# Substitutions in a minibinder against archaeal translation initiation factor IF-5A

A proline, an unusual occupant of a β-strand, follows a run of hydrophobic residues in archaeal translation initiation factor IF-5A. This protein was the target for a helical minibinder of 66 residues.

Target sequence: MAEQIEAKHVKKGNYIMVEGNPSIANSNDISRPGKHGHAKCRITATGLIDNKKRVLIAPGELKIDTINIDKRSGQIVSIGDKIIQLMDIATYEMVDTIKAEDFKGDLSEGTNVEYWVMNDKKVIKANAKEK

Starting binder sequence: MSDAQFDAFMRRKSRTDPALLRFLETMYYNYLREQERQGNGGDDNPDARRARRYLAIVRRHLRAMA

This is the structural model for those sequences.
């Protein structure tokens, strides 16, 4: 069961799910029109995989799913059209991943990368530096 | 899904805090009017599409309360 946070409690840097897209919150502008009313939240977020900006307008009491992120290291074994196969450096398990849209590093076989496990998604986010 | 979670939220609030539903109708309606004025109200704006779906859900619950 996914953990949840009320919209009014989302802060910059929180990891949240927006329409099935793992995202990081950039801002949360909260207002209470009429002073006696309910909170309105305007949350902006960036997709962690697709790098797209999203704006979620929500009442403050709406529960939003959060995500757990496990950051791991892997070595690239093969590069397919959409799937990049890694070997996890700590466990030696073979892992199928995809590349984040904002990734700009080297994907050559044998290269070390940082990949994130976000619920059921595994995404290469950065090269691992060793020099 | 997010729509299903929102629908369940509206169902609960229609029983416990119906004023919230009227507030949300106004909030989503005003947001959508502003998006249309700025040229961002089309189907290519997923934020506007989501708000439209949520507004429809709110209105369905409001009608059921009448």
């Amino acid at each position: 069961m996914a953990e949840q946070i009320e919209a009014k409690h989302v802060k910059k840097g929180n990891y949240i799910m927006v329409e099935g897209n793992p995202s990081i919150a950039n801002s949360n502008d909260i207002s209470r029109p009429g002073k006696h009313g309910h909170a309105k939240c305007r949350i902006t977020a960036t997709g962690l995989i697709d790098n797209k900006k999203r704006v979620l307008i929500a009442p403050g009491e709406l529960k939003i799913d959060t995500i757990n992120i496990d950051k791991r290291s892997g070595q690239i074994v093969s590069i397919g059209d959409k799937i990049i196969q890694l070997m996890d450096i700590a466990t030696y398990e073979m892992v199928d991943t995809i590349k984040a849209e904002d990734f700009k590093g080297d994907l050559s076989e044998g290269t070390n990368v940082e990949y994130w496990v976000m619920n059921d998604k595994k995404v290469i986010k950065a090269n691992a530096k060793e020099k | 899904m997010s729509d299903a979670q929102f629908d369940a939220f509206m169902r609960r609030k229609s029983r416990t805090d119906p004023a919230l539903l009227r507030f949300l109708e106004t909030m989503y309606y005003n947001y959508l009017r502003e998006q249309e004025r700025q040229g961002n109200g089309g189907d290519d704006n997923p934020d506007a599409r989501r708000a439209r779906r949520y507004l429809a859900i709110v209105r369905r619950h409001l009608r059921a309360m009448a």

Every structure and binding outcome described here came from computation, not from experiment. Each variant was made from, and compared with, the best design up to that point, called the parent. All substitutions were in the binder.

## 1. Tyr31Phe

Tyr31Phe, in helix 2, reduced predicted binding. The substitution kept the aromatic ring and removed its hydroxyl, a group able to donate and accept hydrogen bonds. Neither the starting design nor the variant could be placed reliably on the target, so the loss could not be traced to a contact.

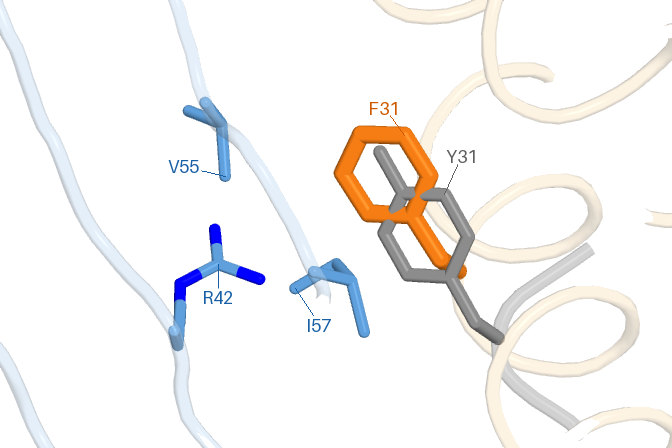
Tyr31Phe with target Arg42, Val55 and Ile57, showing the old side chain in gray, the new one in orange and target residues in blue. Each close-up shows one of several predicted models, with close polar atoms joined by dashes; the text goes by what most predictions agree on, which may be fewer bonds.

## 2. Phe9Ala and Lys13Arg

The helix 1 pair Phe9Ala and Lys13Arg came out behind in the prediction. The first removed a large hydrophobic ring, and the second exchanged one positive side chain for another. The binding mode remained uncertain, and the two effects could not be separated.

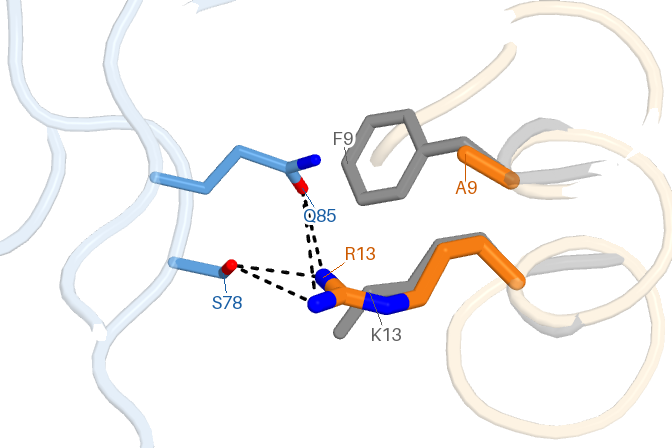
Phe9Ala and Lys13Arg with target Ser78 and Gln85, the parent being superposed on the variant's pose.

## 3. Asp17Gln, Tyr28Leu and Asp47Gln

With Asp17Gln in the first connecting loop, Tyr28Leu in helix 2 and Asp47Gln in helix 3, predicted binding was essentially unchanged. Removing two negative charges and an aromatic ring did not produce a well-defined complex, and the starting design remained the parent.

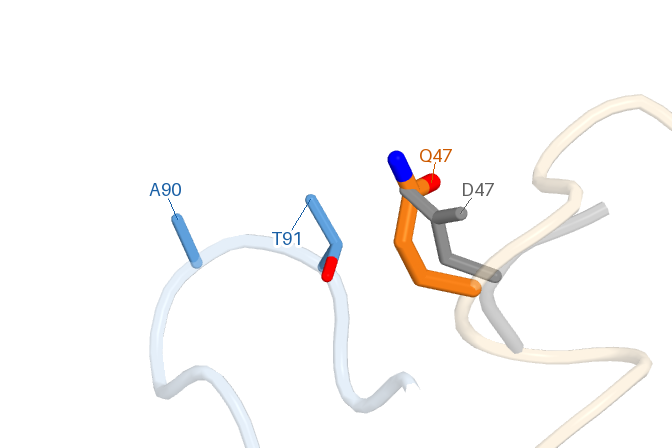
Asp47Gln with target Ala90 and Thr91, the parent being superposed on the variant's pose.

## 4. Ala19Tyr and Asp47Trp

Ala19Tyr in helix 2 and Asp47Trp in helix 3 were together predicted to impair binding. Large aromatic side chains can bury considerable surface when they meet a complementary patch. Here the binder still had no dependable position on the target, leaving no contacts to interpret.

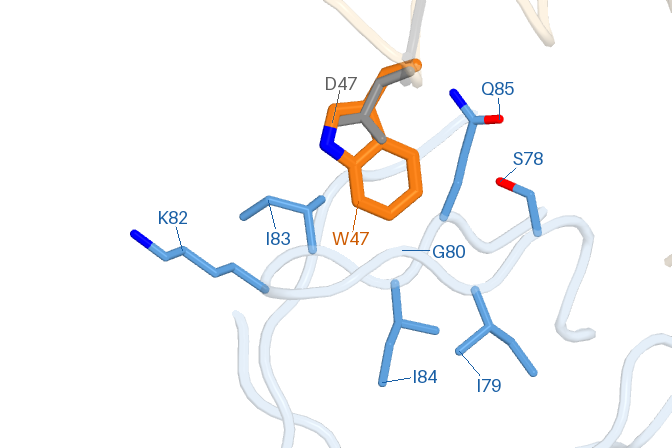
Asp47Trp with target residues including Ile79, Ile83 and Gln85, the parent being superposed on the variant's pose.

## 5. Tyr28His and Arg50Leu

Predicted affinity was lower with Tyr28His in helix 2 and Arg50Leu in helix 3. One substitution introduced a smaller, more polar ring, and the other replaced a positive charge with hydrocarbon. The modelled complex was too uncertain to show why the pair fared poorly.

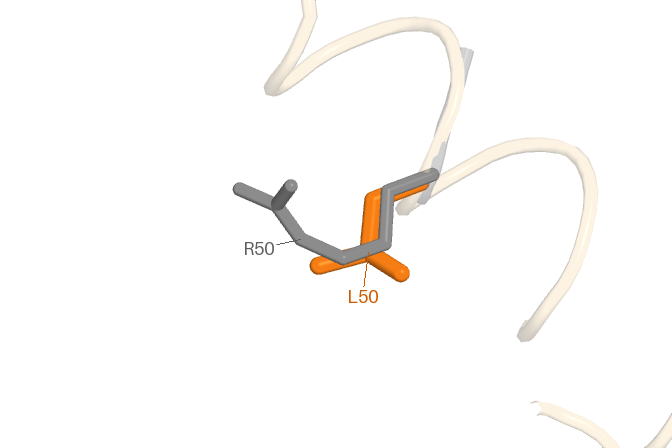
Arg50Leu, with the parent superposed on the variant's pose and no target residue near enough to draw.

## 6. Asn40Pro

Asn40Pro, in the loop between helices 2 and 3, left predicted binding about the same. Proline restricts the backbone and can stiffen a loop, but the binder's placement stayed unresolved. The substitution was not kept.

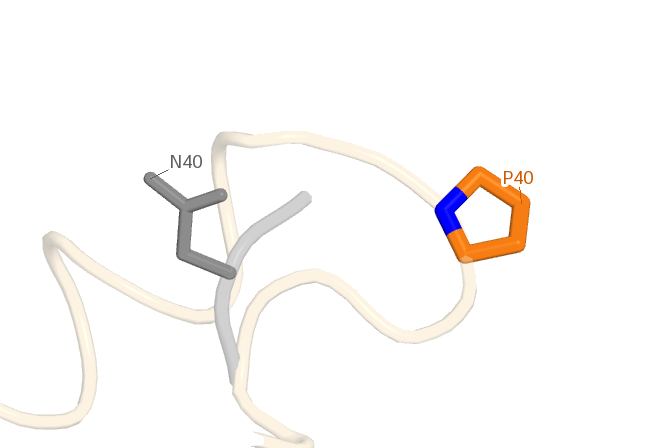
Asn40Pro, with the parent superposed on the variant's pose and no target residue within drawing range.

## 7. Lys13Leu and Met27Asp

Lys13Leu in helix 1 and Met27Asp in helix 2 improved predicted binding, and the variant became the parent. Unlike the starting design, it adopted a well-defined position on the target. Binder Leu13 rested against target His38, in a loop, while binder Asp27 formed a salt bridge with target Lys40 and lay against both that residue and Ile57.

Both changes were chemically plausible. Leucine offered a nonpolar surface to the histidine ring and removed a positive charge near a basic part of the target, while aspartate complemented the charge of the target lysine. Because they arrived together, neither could be credited alone.

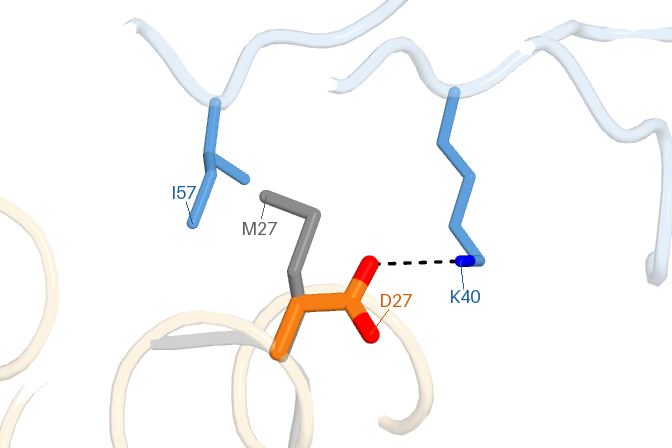
Met27Asp with target Lys40 and Ile57, the earlier binder being superposed on the variant's pose.

## 8. Asp17Leu

The loop substitution Asp17Leu lowered predicted affinity. In the parent, Asp17 lay against target His36 and His38, whereas the leucine variant could no longer be placed reliably. This suggested that a small polar side chain suited the histidines better than a hydrophobic one, although aspartate may also have supported the turn between the binder's first two helices.

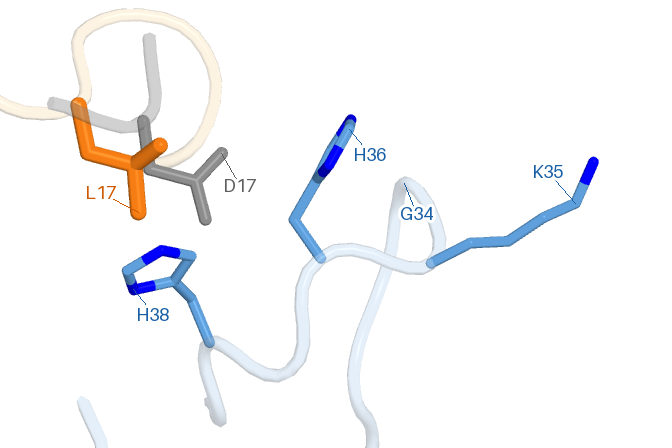
Asp17Leu with target Gly34, Lys35, His36 and His38.

## 9. Arg12Lys, Asp17Ser and Asp27Tyr

Combining Arg12Lys in helix 1, Asp17Ser in the loop and Asp27Tyr in helix 2 greatly reduced predicted binding. Arg12 had no consistent target partner in the parent, but Asp17 contacted target His36 and His38, and Asp27 paired with target Lys40. The variant lost its defined binding mode. Removal of the salt bridge was a plausible cause, though the other two substitutions may have contributed.

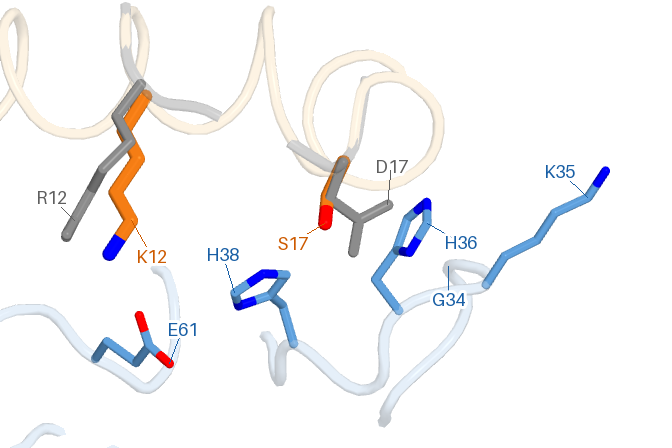
Asp17Ser and Arg12Lys with target residues including His36, His38 and Glu61, the variant being superposed on the parent's pose.

## 10. Asp27Glu and Arg50Met

The variant carrying Asp27Glu in helix 2 and Arg50Met in helix 3 came out behind in the prediction, and its placement became uncertain. In the parent, Arg50 formed a salt bridge with target Glu19, touched target Leu56 and donated a hydrogen bond to the backbone of target Val55. Methionine could supply neither polar interaction. Glutamate at position 27 kept the charge that had paired with target Lys40 but lengthened the side chain, so either change could have disturbed the interface.

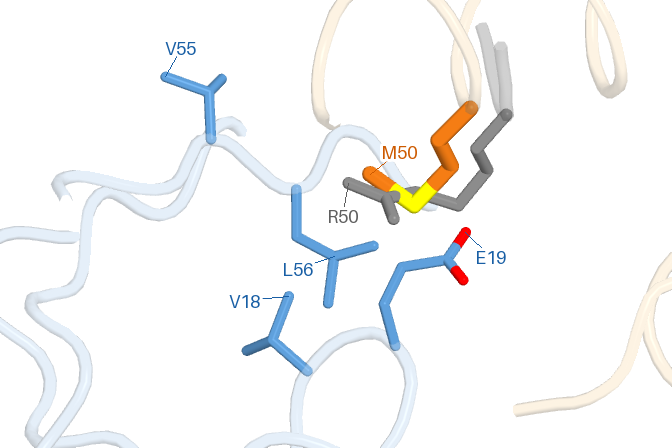
Arg50Met with target Val18, Glu19, Val55 and Leu56.

## 11. Phe9Met

Phe9Met, in helix 1, greatly improved predicted binding and was carried forward. Methionine contacted the same target residues as phenylalanine had: Pro59, Glu61 and Leu62. New contacts appeared elsewhere, with binder Phe6 reaching target Pro59 and binder Pro46 meeting target Glu19.

As the only substitution, Phe9Met accounted for the gain. Its partners were unchanged, so the likely explanation was shape: a flexible, unbranched side chain may have fitted around the target proline better than a rigid ring, letting helix 1 settle against the surface.

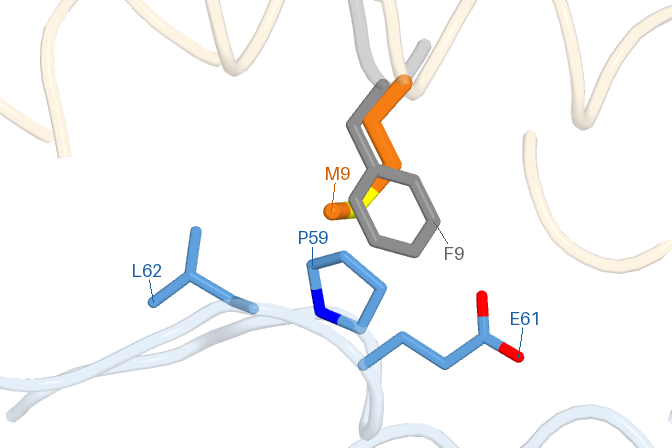
Phe9Met with target Pro59, Glu61 and Leu62.

## 12. Ser2Thr and Phe23Glu

Ser2Thr near the N terminus and Phe23Glu in helix 2 left predicted binding effectively unchanged, and neither was kept. Position 2 made no lasting target contact in either form. Like phenylalanine, Glu23 lay against target Pro33 and Lys40, and it added a salt bridge to the lysine. Binder Thr16 also gained a backbone hydrogen bond to target His36. These additions brought no net benefit, perhaps because binder Asp27 already paired with that lysine, or because aromatic surface was lost.

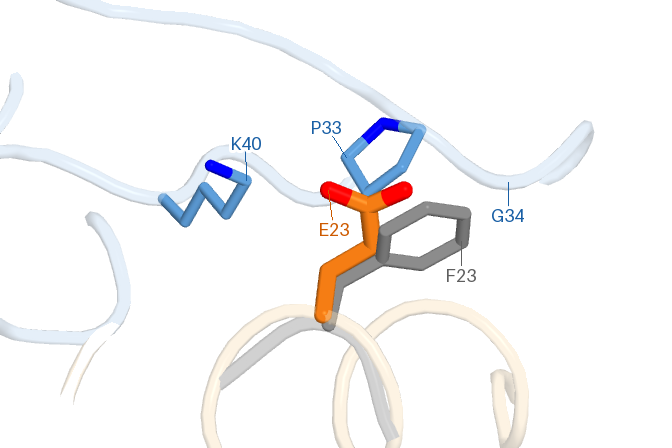
Phe23Glu with target Pro33, Gly34 and Lys40.

## 13. Gln5Asp

Gln5Asp, early in helix 1, came out about level with the parent in the prediction and was not adopted. Neither side chain engaged the target consistently, in keeping with an exposed position that tolerated a negative charge.

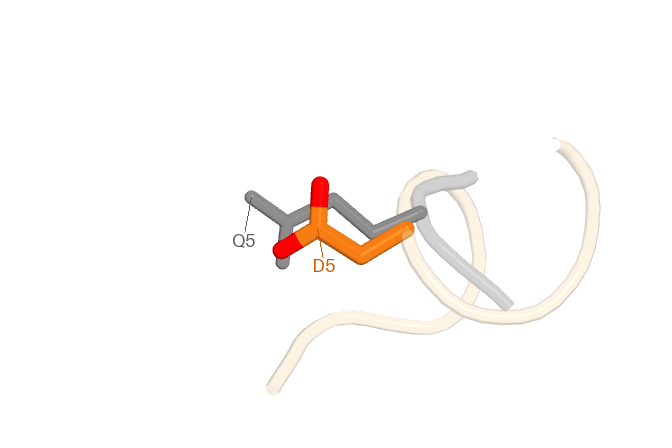
Gln5Asp, with no target residue close enough to be shown.

## 14. Tyr31Leu

Predicted affinity was much lower with Tyr31Leu in helix 2. Leucine still touched target Val55 and Ile57, the hydrophobic strand residues that tyrosine had covered, but contacts shifted across the interface. Binder Phe6, Pro46 and Arg50 lost their packing against target Pro59, Glu19 and Leu56, respectively. Binder Met1 gained contact with target Leu56, binder Leu13 reached target Pro59, and binder Arg53 formed a salt bridge with target Glu19.

The new contacts did not compensate. A broad aromatic ring probably covered the two β-branched residues better than leucine did, implying that hydrophobicity alone was insufficient here.

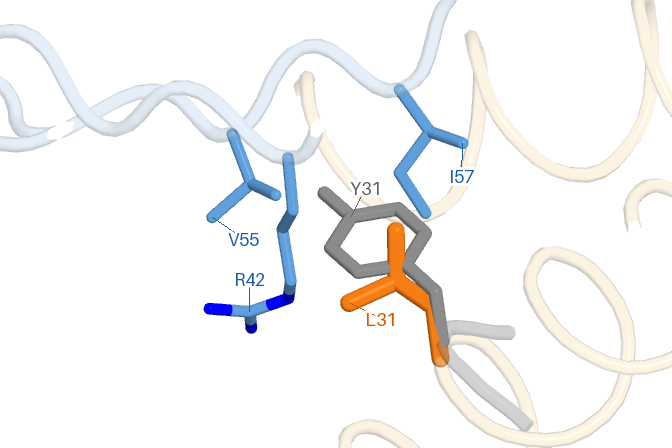
Tyr31Leu with target Arg42, Val55 and Ile57.

## 15. Ser14Ala and Phe23Glu

Ser14Ala in helix 1, combined with Phe23Glu in helix 2, was predicted to impair binding severely. Position 14 had no stable target partner before or after. Glu23 retained contact with target Pro33 and formed a salt bridge with target Lys40 in place of the ring's packing, while binder Phe6 lost contact with target Pro59.

Phe23Glu had been tolerated in variant 12, which pointed to Ser14Ala or to the combination. Serine may have helped shape the end of helix 1, but the contacts did not establish this.

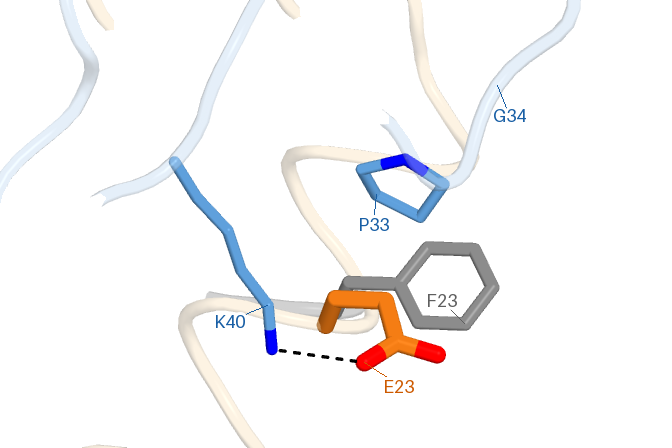
Phe23Glu with target Pro33, Gly34 and Lys40.

## 16. Phe23Met, Pro46Arg and Asp47Ala

Phe23Met in helix 2, with Pro46Arg and Asp47Ala at the start of helix 3, came out far behind in the prediction. In the parent, Phe23 covered target Pro33 and Lys40, and Pro46 touched target Glu19. Binder Asp47 lay against target Arg54 and Val55 and hydrogen bonded to the valine's backbone.

The variant had no reliable binding mode. Alanine lacked a polar side chain, and the new arginine added positive charge near target Lys53 and Arg54. Either could have unsettled helix 3, although loss of the ring at position 23 could not be excluded as a cause.

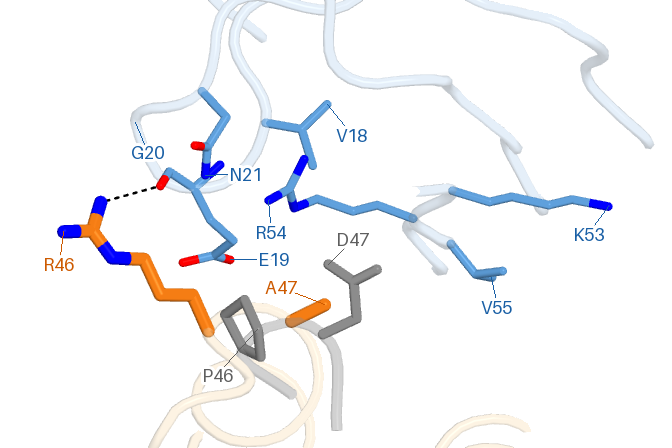
Asp47Ala and Pro46Arg with target residues including Glu19, Lys53, Arg54 and Val55.

## 17. Gln5Asp, Asn30Asp and Asp47Asn

Predicted affinity was higher with Gln5Asp, Asn30Asp and Asp47Asn, one in each helix, and all three were carried forward. Asp5 only grazed target Leu62, and position 30 made no persistent contact in either form. Asn47 kept aspartate's contacts with target Arg54 and Val55, including the backbone hydrogen bond, and added a hydrogen bond to the backbone of target Lys53. Elsewhere, binder Leu13 reached target Pro59 and binder Arg53 formed a salt bridge with target Glu19, while binder Pro46 and Arg50 lost their packing against target Glu19 and Leu56, respectively.

Asp47Asn was the most plausible contributor, since an amide can donate hydrogen bonds to backbone carbonyls and a carboxylate cannot. Gln5Asp alone had been neutral, but a role for Asn30Asp remained possible.

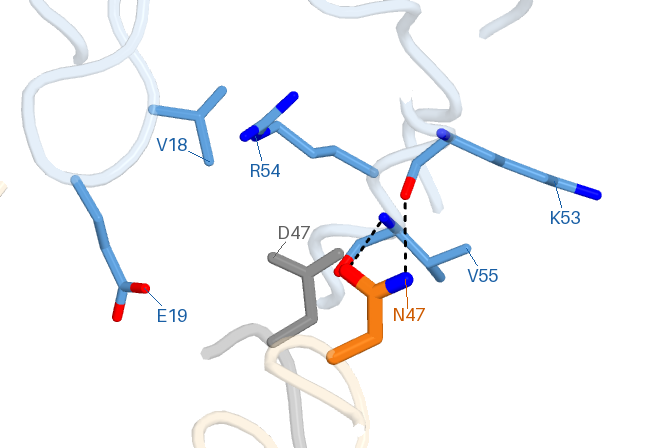
Asp47Asn with target Val18, Glu19, Lys53, Arg54 and Val55.

## 18. Leu13Asn and Asn47Asp

Leu13Asn in helix 1 and the reversion Asn47Asp in helix 3 sharply reduced predicted binding. Leucine had rested against target His38 and Pro59, whereas asparagine only brushed the histidine. Asp47 kept its contacts with target Arg54 and Val55 but lost the hydrogen bond to the target Lys53 backbone.

Salt bridges from binder Arg12 to target Glu61 and from binder Arg53 to target Glu19 also disappeared, as did contact between binder Leu20 and target Pro33. Gains at binder Thr16, Pro46 and Arg50 did not offset these losses. Both substitutions removed interactions, so both may have contributed.

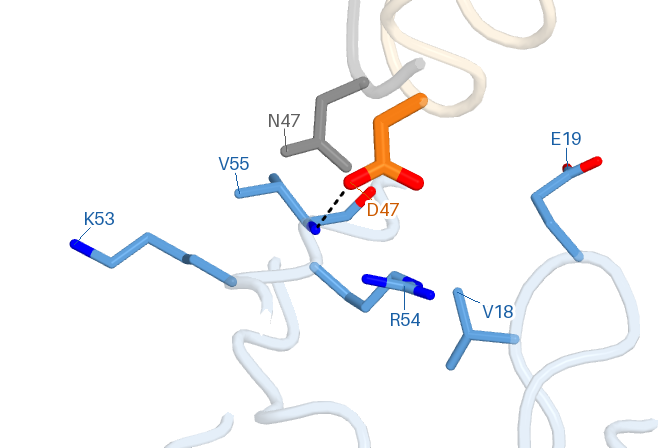
Asn47Asp with target Val18, Glu19, Lys53, Arg54 and Val55.

## 19. Val58Ile

Val58Ile, in helix 3, was predicted to impair binding strongly and was discarded. Neither residue made sustained contact with the target, yet binder Leu13, Tyr31 and Asn47 lost their packing against target His38, Ile57 and Val55, respectively. Binder Asp27 gained contact with target Ile57, and binder Arg50 came close to the similarly charged target Arg54. The added methyl group may have altered how the helices packed together, displacing interface residues indirectly.

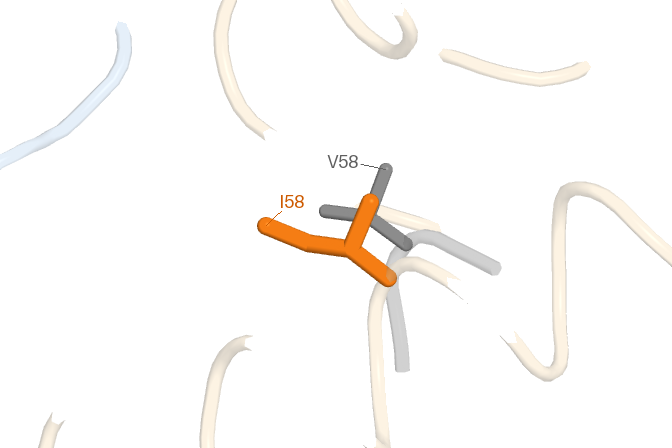
Val58Ile, with no target residue near enough to appear.

## Final design and preferences of the target

Variant 17 was the best design, with predicted binding greatly improved over the start. It carried Gln5Asp, Phe9Met, Lys13Leu, Met27Asp, Asn30Asp and Asp47Asn.

Final binder sequence: MSDADFDAMMRRLSRTDPALLRFLETDYYDYLREQERQGNGGDDNPNARRARRYLAIVRRHLRAMA

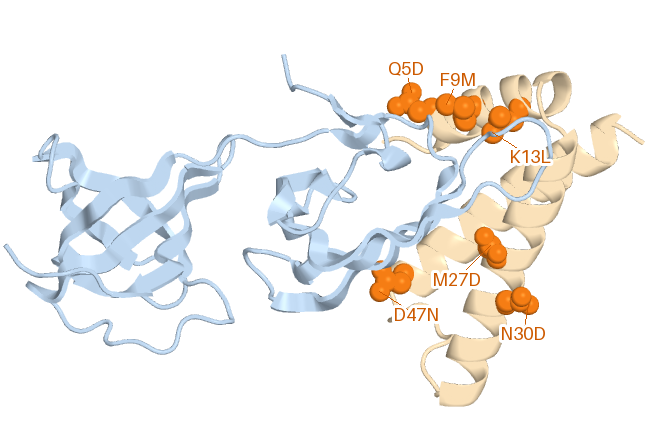
The final complex, with the target in pale blue, the binder in pale orange and the side chains that differ from the start as orange spheres.

The predictions favored a nonpolar cluster around target Pro59, formed by binder Phe6, Met9, Met10, Leu13 and Leu24, with flexible methionine clearly preferred to phenylalanine at position 9. Along the same target strand, they favored tyrosine over leucine at binder position 31 to cover Val55 and Ile57. Binder Tyr28 hydrogen bonded to the target Ile57 backbone beside it, and binder Leu20 and Phe23 covered target Pro33 and Lys40.

Around this core, the favored design matched polar groups to the target. Binder Asp17 sat beside target His38, and binder Asp27 paired with target Lys40. Binder Arg12 paired with target Glu61, and binder Arg50 and Arg53 with target Glu19. An amide at position 47 met the target backbone at Lys53 and Val55. The preferences at positions 13, 27, 47 and 50 were less certain because they rested on combined substitutions, and several other contact residues were never varied.

The predictions argued against leucine at positions 17 and 31 and against even the small increase in bulk from valine to isoleucine at position 58. More tentatively, they disfavored a polar residue at 13, alanine at 14, and loss of the charges at 27 and 50. An additional salt bridge did not by itself ensure higher predicted affinity, and positions without target contacts were not always free to change.